Engineer: The target is an AsnC-like helix-turn-helix protein from Hyphomicrobiales, possibly a single domain of it: MEFRYHPVRVRETREGTRFRIGRLTAIYSGDAEDVSHLVDRTYDYASPRELRWHLAERFAMPVAAVTLSGL

The starting design is an 80-residue minibinder: MSFIERVIEAMLGMSAEEAKEYLRDVLRAKFAPQGGPTDEDLYEVYKIFRKFYLRYRKKDPEKAKMIFSAFVVVALELLQ

In silico complex, binder last:
């Protein structure tokens, strides 16, 4: 399953770049669905890797089945 | 109680920096025989930390955040 995310409130810290989710879209079978309501948009992610792990856990998928692209 | 759950119990008694140092050492030792963790290995550990976070944040949200943040930082270091 493919997800596209729009990062917002991008910040640089000593430990790297942090961001929140402004918009999250699930893409399947040519359709696109806004699924922003299924994530905590106040959470500061430490990387796209953390977001990918969260989405895999949230939707009960193997992590290898999650494709993630940023805007 | 699983090994990772015992590790989390120990981290509850530590500062944020102590918890990160402890966890770094533990995960390096756990995955040393295979030459380091894969993304999938750390995802399995992530699920245990995530479950703990969601349960414990009702009791002590700042401590729950400290434990989960320590895992995320250390896991990302190990995958570089």
């Amino acid at each position: 399953m493919e997800f596209r995310y729009h990062p917002v409130r991008v910040r640089e810290t000593r430990e790297g770049t942090r961001f929140r989710i402004g918009r999250l879209t699930a893409i399947y079978s040519g359709d696109a669905e806004d699924v922003s309501h299924l994530v905590d948009r106040t959470y500061d992610y430490a990387s796209p890797r953390e977001l990918r792990w969260h989405l895999a856990e949230r939707f009960a998928m193997p992590v290898a089945a999650v494709t993630l692209s940023g805007l | 109680m699983s090994f990772i759950e015992r590790v989390i119990e120990a981290m509850l008694g530590m500062s944020a920096e102590e918890a990160k140092e402890y966890l770094r050492d533990v995960l390096r030792a756990k995955f040393a025989p295979q030459g380091g963790p894969t993304d999938e290995d750390l995802y399995e550990v992530y699920k245990i930390f995530r479950k703990f976070y969601l349960r414990y944040r009702k009791k002590d949200p700042e401590k729950a955040k400290m434990i989960f943040s320590a895992f995320v930082v250390v896991a990302l270091e190990l995958l570089q």

How does it sit on the target?

Analyst: The structures and binding effects are all computed, not measured, and may be mistaken. Binder helices 3 and 4 surround the target's W53, touching it with D39, L42, Y43, Y46, F71, A75 and L79. Binder D39 also forms salt bridges with target R49 and R52, as does binder K20, on helix 2, with target E15. Binder V72 rests on target E50, and binder L76 on target A46, S47 and R49. This design is the current lead.

Engineer: Can I order R50N without worrying about losing binding?

Analyst: No, predicted binding drops sharply. Binder R50, on helix 3, only grazes target H54 and E57, yet with asparagine there is no reliable bound arrangement. Such light contact hardly explains the loss, though a positive charge near E57 may matter.

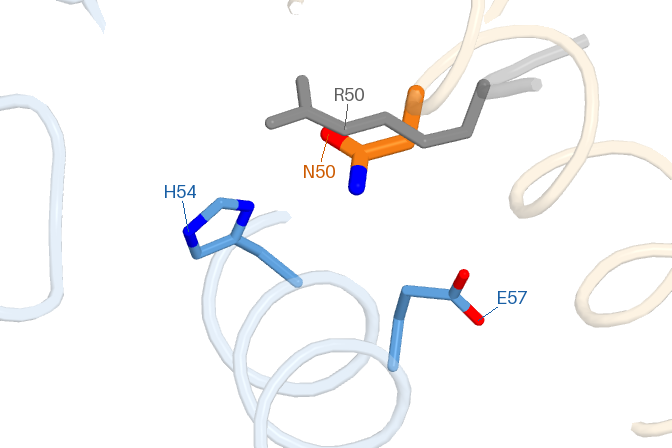
R50N is shown with target H54 and E57, with the old side chain gray, the new one orange and target residues blue. These views use one predicted model apiece and draw its polar contacts as dashes; only those that persist from model to model count as bonds in the text.

Engineer: Categorise D39N: affinity-enhancing, affinity-reducing or affinity-neutral.

Analyst: Strongly affinity-reducing, by prediction. Binder D39, on helix 3, pairs with target R49 and R52 and hydrogen-bonds to W53. The variant has no convincing placement. Asparagine is about the same size but neutral, which suggests that the arginines call for a negative charge.

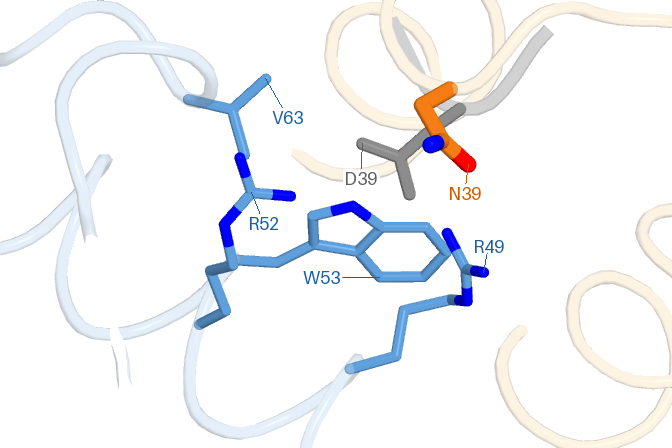
D39N is laid onto the earlier design's pose, beside target R49, R52, W53 and V63.

Engineer: True or false: compared with the current lead, A75I changes binding very little.

Analyst: False; modelled binding deteriorates badly. Binder A75, on helix 4, sets its methyl group against target W53. A branched isoleucine probably crowds that ring, although the variant's complex is too uncertain to show it.

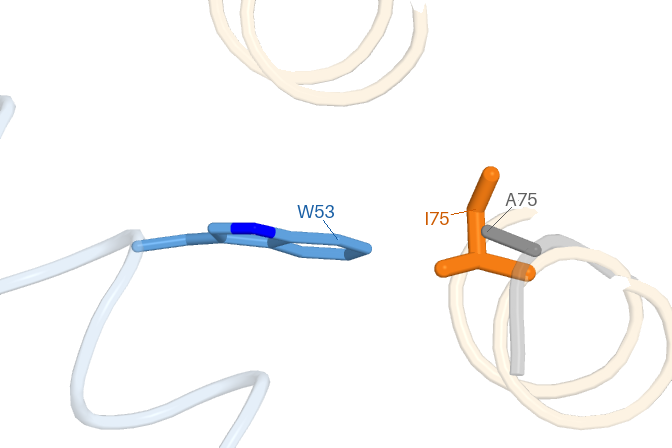
A75I is overlaid on the earlier design's pose, next to target W53.

Engineer: What does Y46I do to binding?

Analyst: It is predicted to weaken it greatly. Binder Y46, on helix 3, lies against target W53 and H54. No dependable pose emerges with isoleucine, which presumably cannot replace a broad aromatic face against those rings.

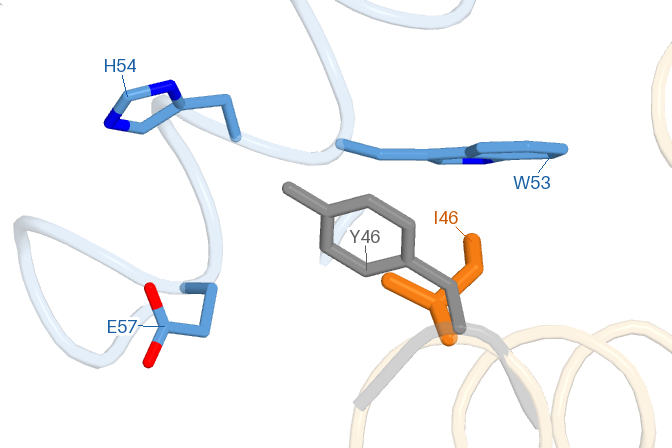
Y46I is placed on the earlier design's pose, with target W53, H54 and E57.

Engineer: Can I order Y43V and expect to keep binding?

Analyst: No, binding is expected to drop. Binder Y43, on helix 3, spans target W53, A56, E57 and V63 and hydrogen-bonds to the E57 backbone. Valine has neither the reach nor the hydroxyl, which may be why its binding position is uncertain.

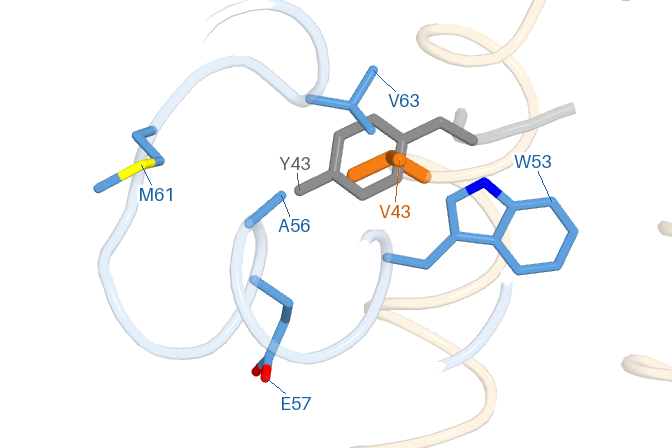
Y43V appears with target W53, A56, E57, M61 and V63.

Engineer: How would you categorise L76F for affinity?

Analyst: As strongly affinity-reducing in the prediction. Binder L76, on helix 4, meets target loop residues A46 and S47 and the helical R49. Phenylalanine gives no trustworthy complex, perhaps because a rigid ring is too bulky for that spot.

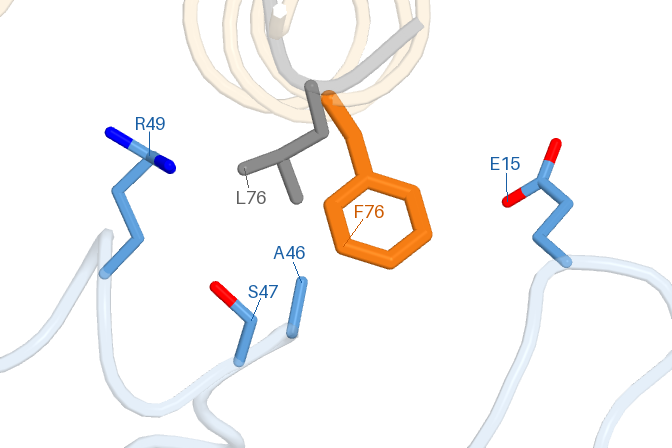
L76F is laid onto the earlier design's pose, near target E15, A46, S47 and R49.

Engineer: True or false: L79D makes little difference to binding.

Analyst: False; computed binding falls steeply, and the binder cannot be placed with confidence. Its L79, on helix 4, leans on target R49 and W53. Aspartate could in principle pair with the arginine, but losing leucine's nonpolar surface seems to matter more.

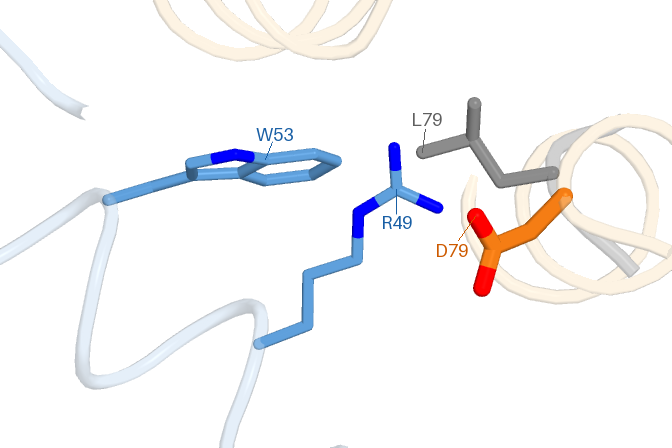
L79D is shown beside target R49 and W53.

Engineer: What does D39Y do to binding?

Analyst: It weakens predicted binding severely, leaving no credible pose. Tyrosine cannot keep binder D39's salt bridges to target R49 and R52, and it adds bulk beside W53. Since the compact asparagine also suffers, lost charge is the likeliest shared cause.

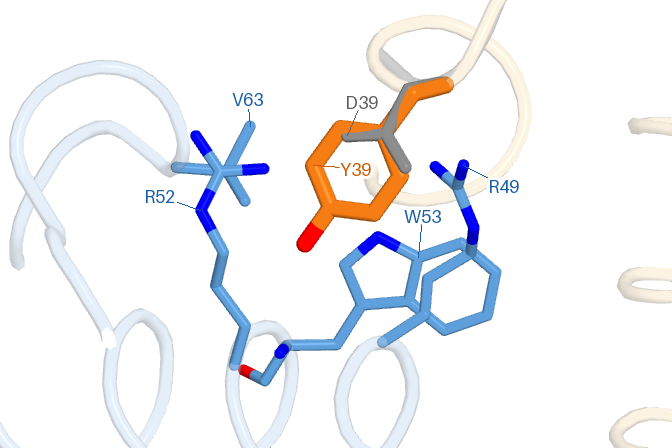
D39Y is overlaid on the earlier design's pose, among target R49, R52, W53 and V63.

Engineer: Can I order R50M without risking binding?

Analyst: No, a large loss is predicted, with no settled complex. Methionine keeps much of binder R50's length near target H54 and E57, so length alone appears insufficient. Both replacements remove the positive charge, which points tentatively to attraction toward E57.

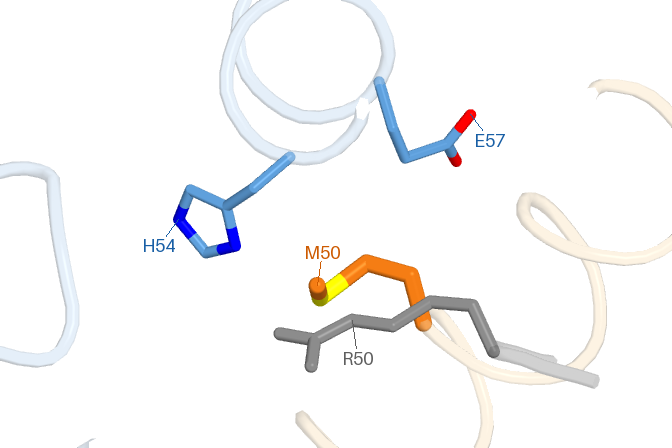
R50M appears alongside target H54 and E57.

Engineer: Is L79W affinity-enhancing, affinity-reducing or affinity-neutral?

Analyst: Affinity-reducing, by a wide predicted margin. Tryptophan keeps binder position 79 hydrophobic, but may not fit where leucine meets target R49 and W53. There is no reliable structure to confirm that. The starting design remains the current lead.

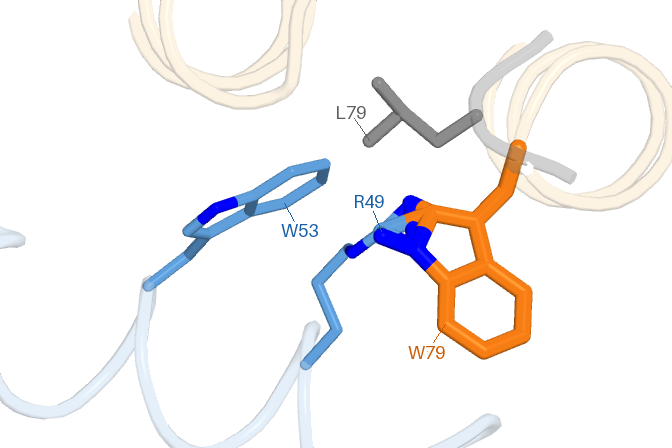
L79W is drawn with target R49 and W53.

Engineer: True or false: L76D leaves binding much as it is.

Analyst: False; predicted binding improves. Where leucine simply rests on target A46, S47 and R49, binder D76 hydrogen-bonds to S47 and forms a salt bridge with R49. A small acid appears to suit this polar patch better than leucine or phenylalanine.

Elsewhere, binder R50 gains a salt bridge to target E57, and binder Y46 a hydrogen bond to the backbone of target H54. Binder Y43 stops packing against target E57, and binder E17 comes near the like-charged target E15. L76D joins the current lead.

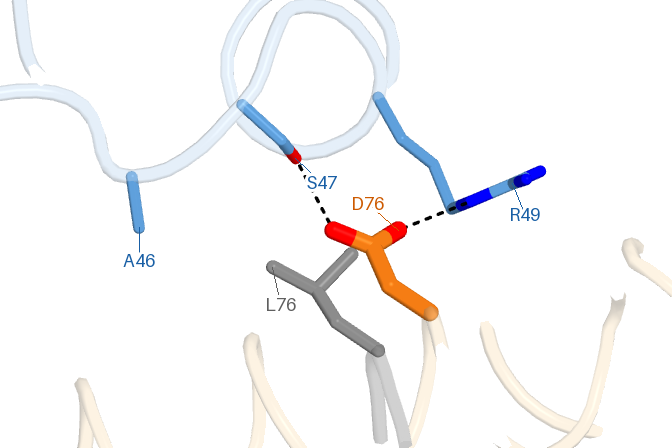
L76D is shown with target A46, S47 and R49.

Engineer: What does V73E do to binding?

Analyst: Nothing notable; modelled binding holds steady. Binder V73, on helix 4, touches target E15. Glutamate keeps that contact and adds a salt bridge to target R18, but puts its own negative charge near E15, while binder E17 is no longer close to that residue. The effects may cancel, and the current lead keeps valine.

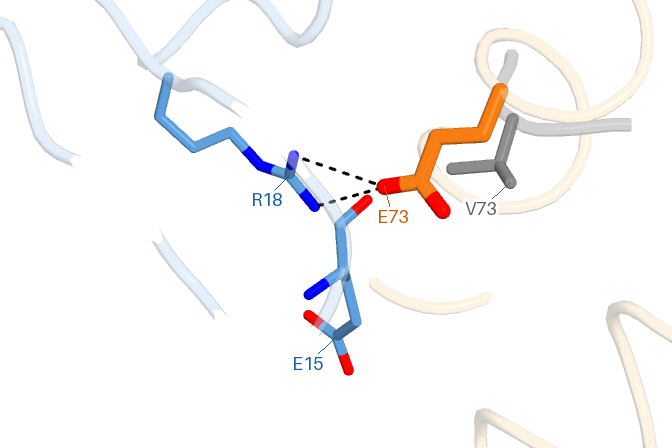
V73E appears with target E15 and R18.

Engineer: Can I order K65A without giving up binding?

Analyst: No, binding is predicted to drop. Binder K65, on helix 4, lies against the target's Y43 and hydrogen-bonds to it and to the backbone of target D44. Alanine makes no lasting target contact, and binder Y53 also loses its contact with target Y43. Lysine's long, polar-tipped chain seems to secure this loop, and it stays.

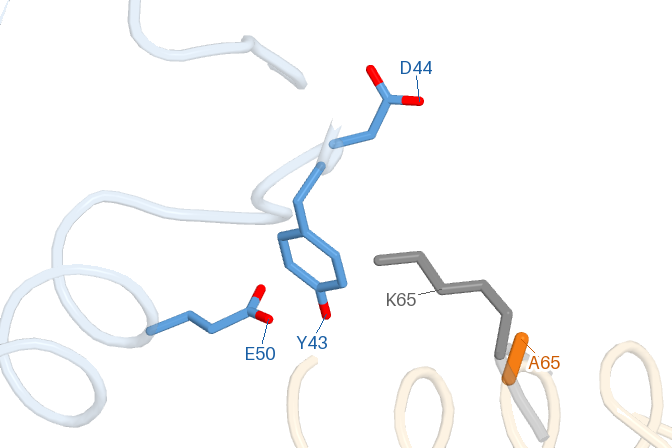
K65A is drawn near target Y43, D44 and E50.

Engineer: Categorise M66N by its effect on affinity.

Analyst: Affinity-enhancing, as computed. Neither methionine nor asparagine at binder position 66, on helix 4, touches the target consistently, so the contacts do not explain this round. M66N is carried forward with L76D.

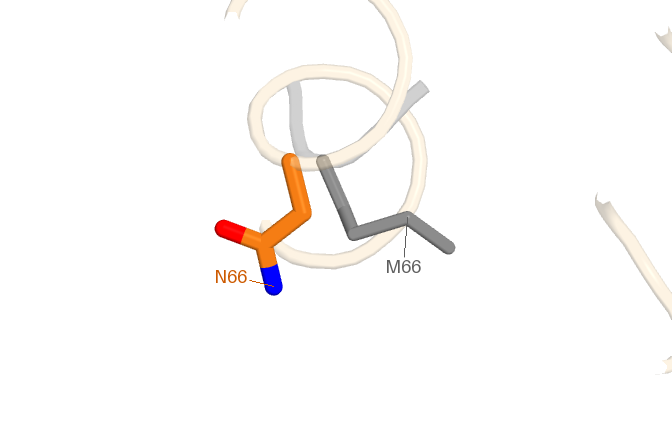
M66N is shown with no target residue close enough to be drawn.

Engineer: True or false: against the current lead, F68L changes binding very little.

Analyst: False; binding is predicted to improve. Binder F68, on helix 4, presses against the target's Y43, whereas leucine only brushes target Y43 and E50. Binder Y46 also loses its hydrogen bond to the backbone of target H54, and binder L79 its contact with target W53. Those losses do not account for a gain, though a smaller side chain might let the surfaces settle more comfortably. F68L enters the current lead.

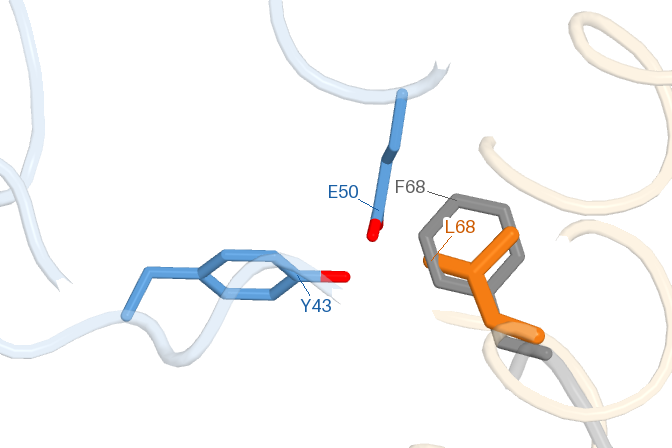
F68L appears beside target Y43 and E50.

Engineer: What does D76L do to binding?

Analyst: It greatly weakens predicted binding. Restoring leucine at binder position 76 leaves contact with target S47 and R49 but removes the hydrogen bond and salt bridge. Binder K47 newly touches target E57, evidently without making up the difference. This reversal supports the value of aspartate's polar bonds, and D76 stays.

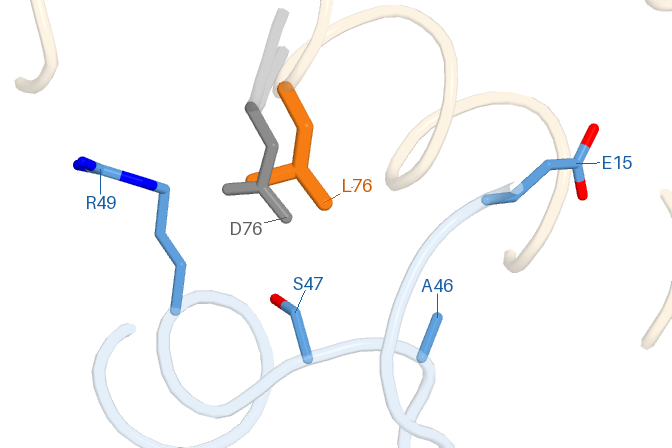
D76L is shown with target E15, A46, S47 and R49.

Engineer: Which design comes out best overall?

Analyst: The one carrying M66N/F68L/L76D, with a confidently modelled interface and far better predicted binding than the start: MSFIERVIEAMLGMSAEEAKEYLRDVLRAKFAPQGGPTDEDLYEVYKIFRKFYLRYRKKDPEKAKNILSAFVVVADELLQ

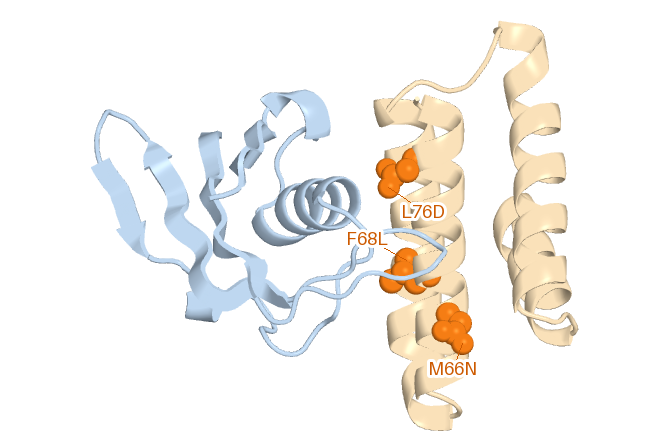
The whole final complex shows the target in pale blue and the binder in pale orange, with side chains that differ from the start as orange spheres.

Engineer: So what does this target want from a binder?

Analyst: The predictions favor a close-fitting surround for target W53, flanked by matching charges. Binder L42, Y43, Y46, F71 and A75 line the ring, with tyrosine preferred over the branched replacements at 43 and 46, and little apparent room at 75. Small acids are favored at binder 39, facing target R49 and R52, and at binder 76, facing target S47 and R49. Long basic side chains are favored at binder 50, near target E57, and binder 65, against target Y43 and D44. Leucine does best among the residues tried at binder 68 and 79, and asparagine helps at 66 for reasons unknown.

They argue against neutralising binder D39, R50, K65 or D76, and against adding bulk at 75, 76 or 79. A nearby target arginine is not reason enough to add an acid: predicted binding improves with one at binder 76, holds steady at 73, where target E15 is also close, and falls sharply at 79, where nonpolar packing appears to be needed.